The binder covers a largely helical surface of the RNA polymerase sigma-70 region 4 domain-containing protein from Gemmiger, together with the loop that ends the target chain. Methionines, prolines and a phenylalanine offer nonpolar contacts there, interspersed with arginines and glutamines.

Target sequence: METIGRKQEQALHRAELAALGRAQRKSTEPGEALPVTAADRREQVQQFLRRYRQAVAQAEDLAGEVQALRLLEDRLGSTLPPSSPALARLEQLTAQLEDQLARCLDIRAQVERVIQMVGDEQQQRILQLRYIRGMTWERIGHTLTLDERWVRRLHAKTLDSLARHMPPL

Starting nanobody: QVQLQESGGGLVQAGGSLRLSCAASAALSSFLYMGWYRQAPGKERAAAAAAFVDGTTSAADSVKGRFTISRDNAKNTVYLQMNSLKPEDTAVYYCAAKRFSLSGGPYWGQGTQVTVSS

The predicted pose of the binder on its target:
């Protein structure tokens, strides 16, 4: 429970920092409303692409809680009554885990469809390794036999291409 | 070839509400997003709200808290609920639907007029 709330709090903090940056740009250029910047649109695309790994992390947290309760149940054996709060919680968390795994499959399909919009195979591969497989930039460079800085540049170019096709919000 | 049919526009007094509808000729899951743009007289067309394939939504700062976008997958329809309308919301509202492609822009409806009187 605390772990899920902490992750939500981190996501809200990142959104607050992005909104602050937009507000600061507005306040420094008086007159007409400021347009959404290229950096803002790139960040929106990246937030969409990150949803799969975020969903997997939530599933991993739930799976850890289920495993912990199953180990407790095994150690206590027949001393737990059938209506114990621990057994009820185990059933509840198991159902939540199943729901979260289904969400992971749906989100993965959506992210992969966006990745497939990119025509360049190397750019597609970078996105798959980053946002589906969850690799670090260093590991991606090693896997593709590319310099890490070059990987980061291709990634940024790819995000810009995707961002031009998102609504400017 | 996707067809988008808007409806629900009209004349309303400030503080009032309208609900716009956009029926698509294809399943909503086939689009990366569907949304509403608006064009006020003498201004460029601007995005007002969008609903993405993952169920998340986004809205322009000028309409946040007043406009709500929603989807009905069974009817292939996207709705824009517009509350607390202001005269500056007066515009032609266009439905847009973007496929999963970097080729070309979104499909557009013909637009529906929304006029908010003081």
């Amino acid at each position: 429970m605390e772990t899920i709330g902490r992750k939500q709090e981190q996501a809200l903090h990142r959104a607050e920092l992005a909104a602050l940056g937009r507000a600061q740009r507005k306040s420094t250029e008086p007159g007409e409303a400021l347009p959404v910047t290229a950096a803002d649109r790139r960040e929106q695309v990246q937030q969409f692409l990150r949803r799969y790994r975020q969903a997997v992390a939530q599933a991993e947290d739930l799976a850890g809680e289920v495993q912990a309760l199953r180990l407790l149940e095994d150690r206590l054996g027949s001393t737990l009554p059938p209506s114990s709060p621990a057994l009820a919680r185990l059933e509840q968390l198991t159902a939540q885990l199943e729901d979260q795994l289904a969400r992971c499959l749906d989100i993965r399909a959506q992210v992969e469809r966006v990745i497939q919009m990119v025509g360049d195979e190397q750019q597609q591969r970078i996105l798959q390794l980053r946002y589906i497989r969850g690799m670090t930039w260093e590991r991606i460079g090693h896997t593709l036999t590319l310099d890490e800085r070059w990987v980061r540049r291709l990634h940024a170019k790819t995000l810009d291409s995707l961002a031009r096709h998102m609504p400017p919000l | 070839q996707v067809q988008l049919q808007e409806s629900g526009g009209g004349l309303v007094q400030a503080g009032g509400s309208l609900r716009l509808s956009c029926a698509a000729s294809a399943a909503l899951s086939s689009f990366l997003y569907m949304g509403w743009y608006r064009q006020a007289p003498g201004k460029e067309r601007a995005a007002a709200a969008a609903a993405f394939v993952d169920g998340t939504t986004s809205a322009a700062d000028s309409v946040k808290g007043r406009f709500t976008i929603s989807r009905d997958n069974a009817k292939n329809t996207v709705y824009l609920q517009m509350n607390s309308l202001k005269p500056e919301d007066t515009a032609v509202y266009y439905c847009a639907a973007k496929r999963f492609s970097l080729s070309g822009g979104p499909y557009w409806g013909q637009g529906t007029q929304v006029t908010v009187s003081s």

Every structure and outcome described here is a model's prediction, and none is an experimental measurement. Numbering runs sequentially along each chain rather than by an antibody scheme.

At the start, binder Leu32, Phe100 and Leu102 gather around target Met117. Binder Tyr33, Tyr37, Ala47, Ala50, Phe52, Ser58 and Lys98 line the target's tail from His165 to Leu169, while binder Asp54 pairs with target Arg51. This design is the current lead until a mutant improves on it.

When it comes to A59V+K98L+L102S, predicted binding gets worse. In CDR3, Lys98 and Leu102 both rest against target His165, and the leucine also meets target Met117 and Leu162. Their replacements only graze other target residues in a different pose, and binder Val59 finds no steady partner. Losing the CDR3 contacts may be what lets the binder move.

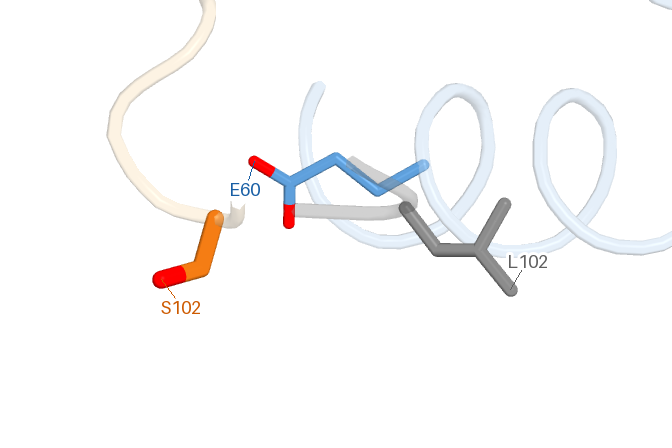
L102S near target Glu60, with the old binder laid onto the new pose, the old side chain gray, the new one orange and the target blue. Throughout, dashed lines are the polar contacts of just the one model drawn; a bond that most other predictions lack is treated as absent in the text.

S58Y+K98R+L102R likely makes the binder much looser than the current lead. Larger side chains replace binder Ser58, beside target Leu169, and both CDR3 residues on target His165. No reliable pose emerges, so the cause cannot be traced to one replacement.

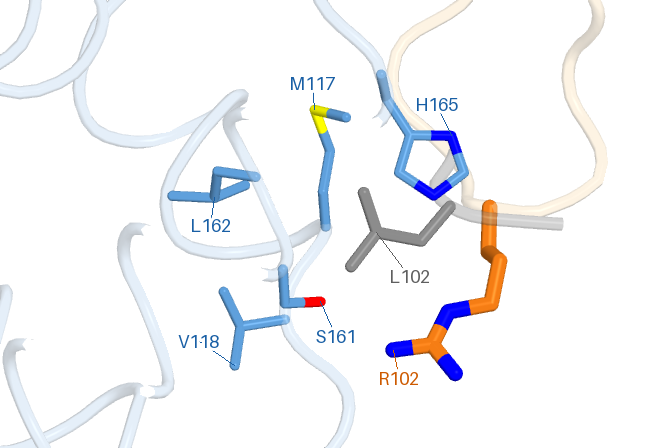
L102R overlaid on the earlier pose, with target Met117, Leu162 and His165.

For the Y33G+S101D+L102F mutant, computed binding strength shrinks sharply, and its placement is uncertain. Glycine removes the CDR1 ring that covers target Met166 and Pro167, while CDR3 gains a charge and a bulkier side chain near target Met117. Any of these could contribute.

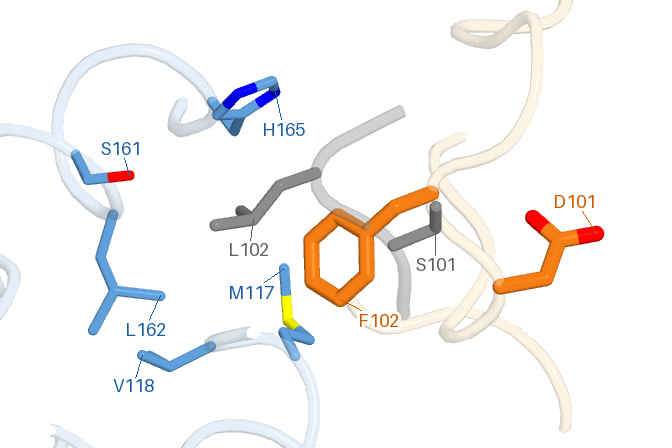
L102F and S101D overlaid on the earlier pose, with target Met117, Leu162 and His165.

Between S29A and the current lead, the predicted advantage goes to the lead. This CDR1 position keeps its backbone hydrogen bond to target Arg113 without the hydroxyl. The pose shifts, but the contacts do not explain the loss.

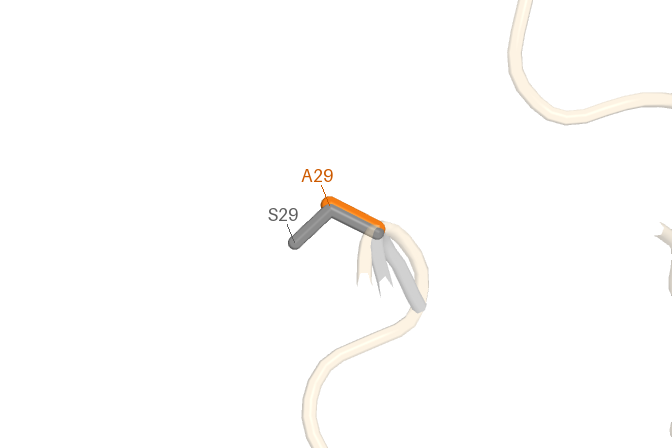
S29A, with the old binder laid onto the new pose.

If Y33W+K98R is engineered into this binder, the target is expected to find it a tighter partner, and it becomes the current lead. Binder Trp33 preserves the tyrosine's packing against target Met166 and Pro167 and adds a hydrogen bond to the backbone of target His165. Binder Arg98 also bonds to that backbone, where lysine only packs. An indole plausibly suits this spot by combining a broad face with a hydrogen-bond donor, though this mutant cannot separate the two replacements.

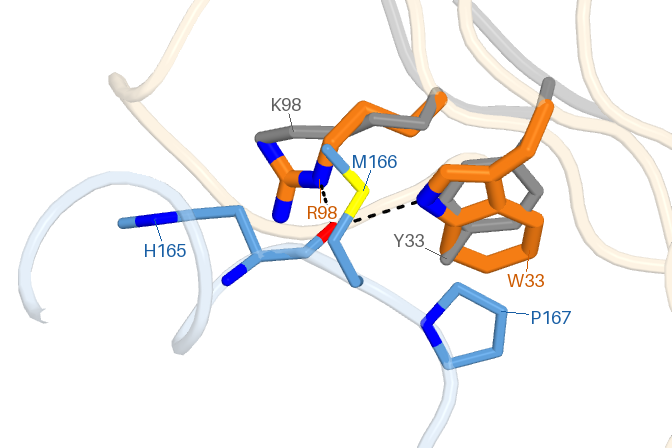
Y33W and K98R with target His165, Met166 and Pro167.

With S101T+L102R+G105S, modelled binding gets better, and all three replacements carry forward. Binder Arg102 gives up the leucine's contacts with target Leu162 and His165, stays on Met117, reaches Gly119 and hydrogen-bonds to the backbone of Gln116. Binder Thr101 remains marginal, and Ser105 has no lasting contact. Elsewhere, binder Phe52 gains target Gln44 and Met166, binder Ser58 bonds to that glutamine, and binder Arg98 loses its bond to the target backbone. The gain may be shared, but arginine at 102 is evidently acceptable in this company.

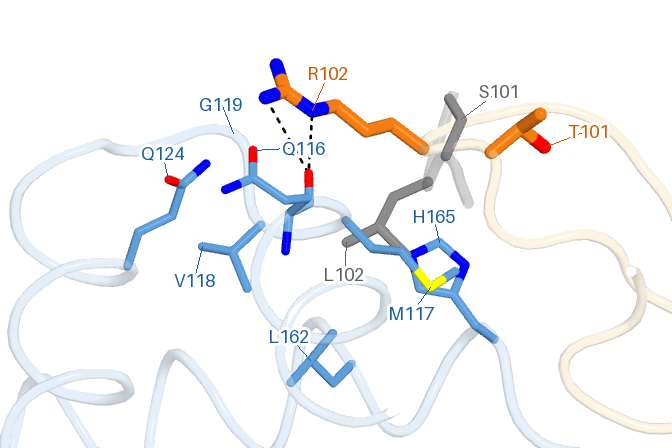
L102R and S101T with target Gln116, Met117, Gly119 and His165.

W33Y+D54S+T101S likely yields a far looser binder than the current lead, with no dependable pose. It removes both the indole bonded to target His165 and the CDR2 carboxylate paired with target Arg51. Those losses seem more consequential than the change at the lightly engaged binder position 101.

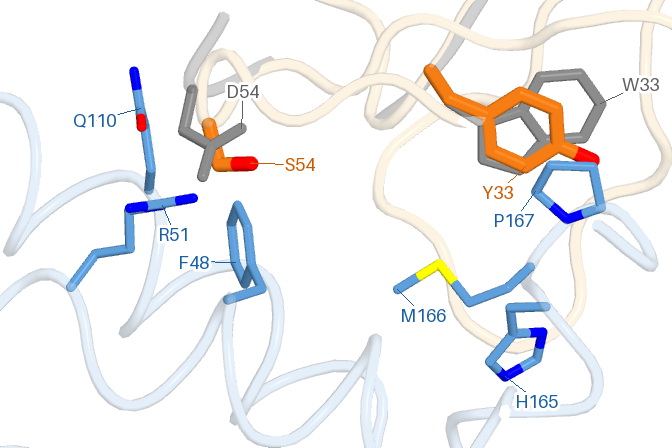
D54S and W33Y overlaid on the earlier pose, with target Phe48, Arg51, His165 and Pro167.

For S30T+R102Q, predicted binding strength shrinks. Binder position 30 only brushes target Arg113 either way. Binder Gln102 retains the bond to target Gln116 and the packing on Met117 but misses Gly119, and binder Trp33 loses target Met166. Arginine's longer reach or its charge may matter.

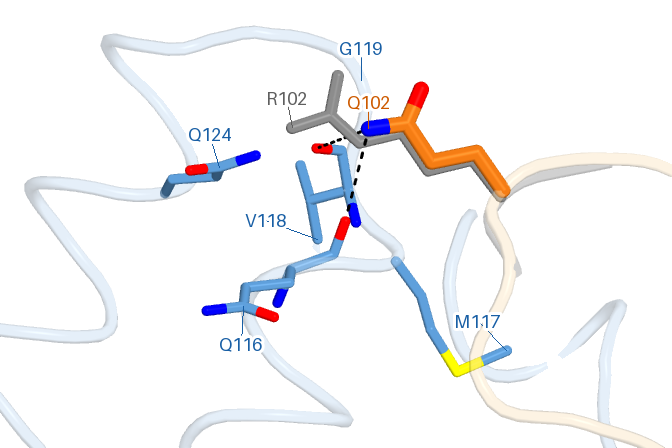
R102Q with target Gln116, Met117 and Gly119, the old binder laid onto the new pose.

Comparing R98K with the current lead, the computed advantage goes to the mutant, which takes over. Lysine packs against target His165 where arginine hydrogen-bonds to it. Binder Trp33 loses target Met166 and binder Ser58 loses its bond to target Gln44, so the contacts offer no clear reason for the gain. The result does suggest that tryptophan drove the earlier Y33W+K98R improvement, although the background has since changed.

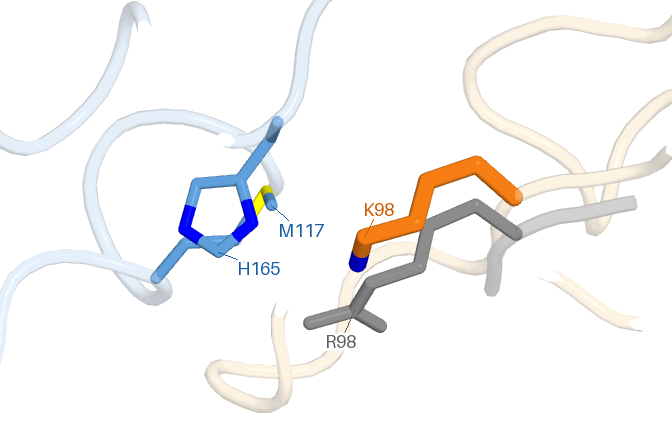
R98K with target Met117 and His165.

If W33Y+K98V is introduced, the target is predicted to find a much looser partner, and the pose becomes unreliable. Tyrosine probably forfeits the indole's bond to target His165, and valine may be too short to reach that histidine as lysine does.

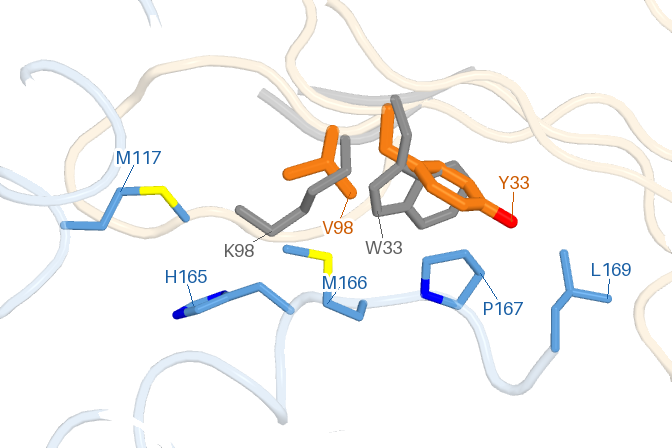
W33Y and K98V overlaid on the earlier pose, with target His165, Met166 and Pro167.

As for A50T+F100V, modelled binding gets far worse, with no trustworthy placement. Binder Phe100 spans target Arg113, Val114 and Met117, a stretch of helix that valine is unlikely to cover. Threonine may also crowd target Pro167, which sits against binder Ala50 in the current lead.

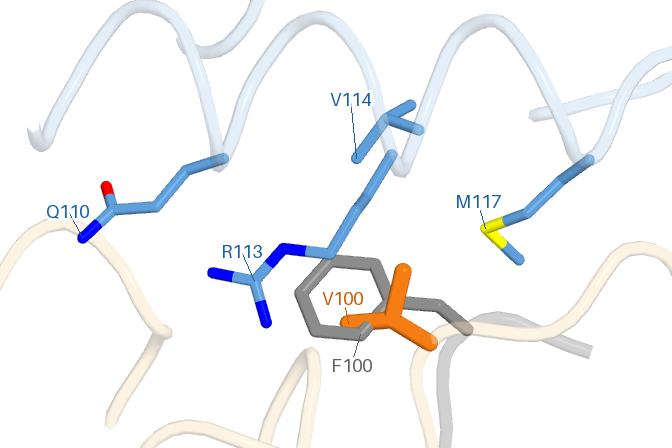
F100V overlaid on the earlier pose, with target Arg113, Val114 and Met117.

S29D likely leaves the binder neither tighter nor looser, so the current lead keeps serine. The backbone bond to target Arg113 persists, and the new carboxylate forms no salt bridge. Since alanine fares worse in the starting design, a small polar residue may be preferred here.

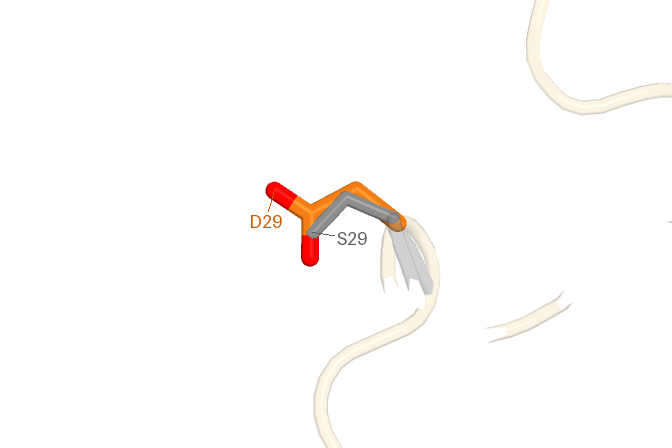
S29D in the binder's CDR1.

For R99Y+T101W, expected binding strength falls steeply. Both CDR3 positions only skim target Met117 before and after, so the rings add no real packing. Meanwhile binder Leu32 loses target Met166, and binder Arg102 loses its bond to target Gln116, suggesting that the new side chains disturb their neighbors.

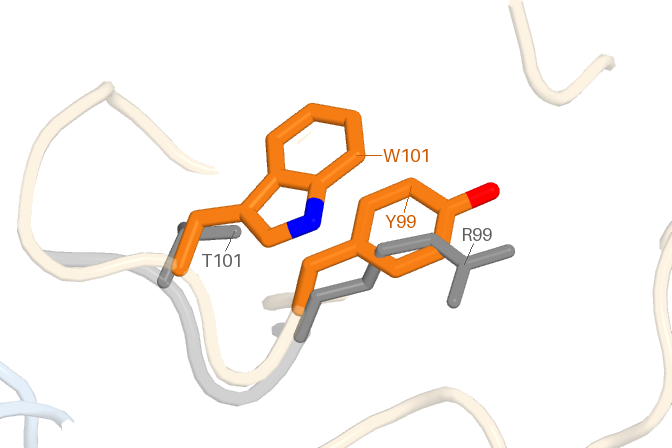
T101W and R99Y in the binder's CDR3.

With F100G against the current lead, the prediction strongly favors the lead, and the mutant has no convincing pose. This single replacement isolates binder Phe100. Glycine strips away the ring lying on target Arg113, Val114 and Met117, and may also make CDR3 more flexible.

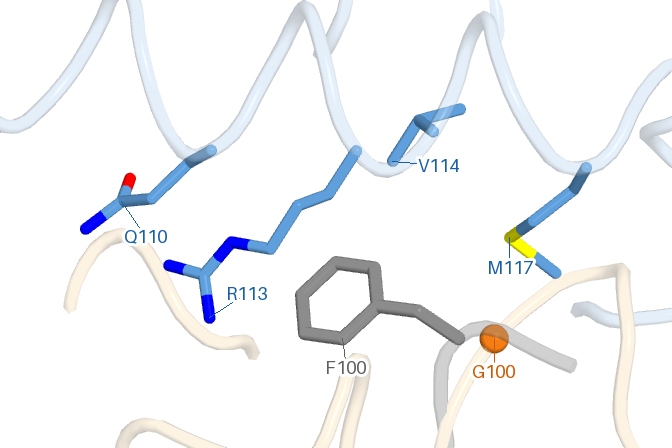
F100G overlaid on the earlier pose, with target Arg113, Val114 and Met117.

If D54I is built in, the binder is predicted to be a far looser partner. Isoleucine still meets target Phe48 and picks up Gln110, but the salt bridge to target Arg51 disappears and the pose changes. Nonpolar contact apparently cannot substitute for a charge pair that may help orient CDR2.

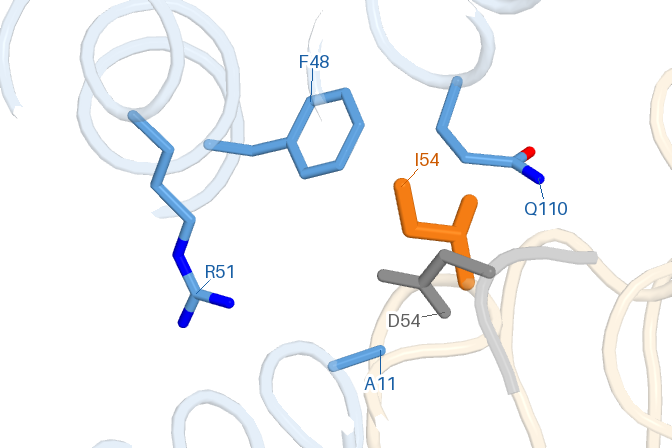
D54I with target Phe48, Arg51 and Gln110.

The best design overall carries Y33W+S101T+L102R+G105S, with lysine restored at position 98. It is predicted to bind far better than the start, and its interface is modelled with confidence.

Final sequence: QVQLQESGGGLVQAGGSLRLSCAASAALSSFLWMGWYRQAPGKERAAAAAAFVDGTTSAADSVKGRFTISRDNAKNTVYLQMNSLKPEDTAVYYCAAKRFTRSGSPYWGQGTQVTVSS

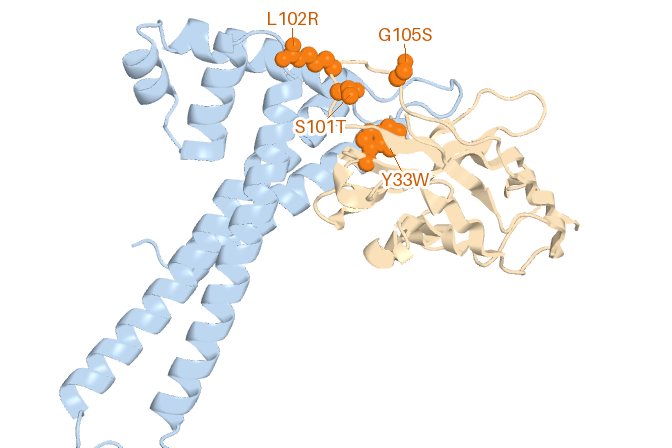
The whole final complex, with the target pale blue, the binder pale orange and the side chains that differ from the start as orange spheres.

For this target, the predictions most clearly favor a large hydrophobic ring at binder position 100, lying on the helix around target Met117, and an acid at binder position 54 opposite target Arg51. Lysine is preferred over arginine at binder position 98, against target His165. On evidence from combined replacements, they also favor binder Trp33 and Arg102, each of which couples packing with a hydrogen bond to the target backbone. Binder Leu32, Tyr37, Ala47, Ala50 and Phe52 complete a mostly nonpolar bed for the target's tail. The predictions argue against shrinking binder Phe100, trading Asp54 for a hydrophobe, placing alanine at 29, or loading 99 and 101 together with aromatic side chains.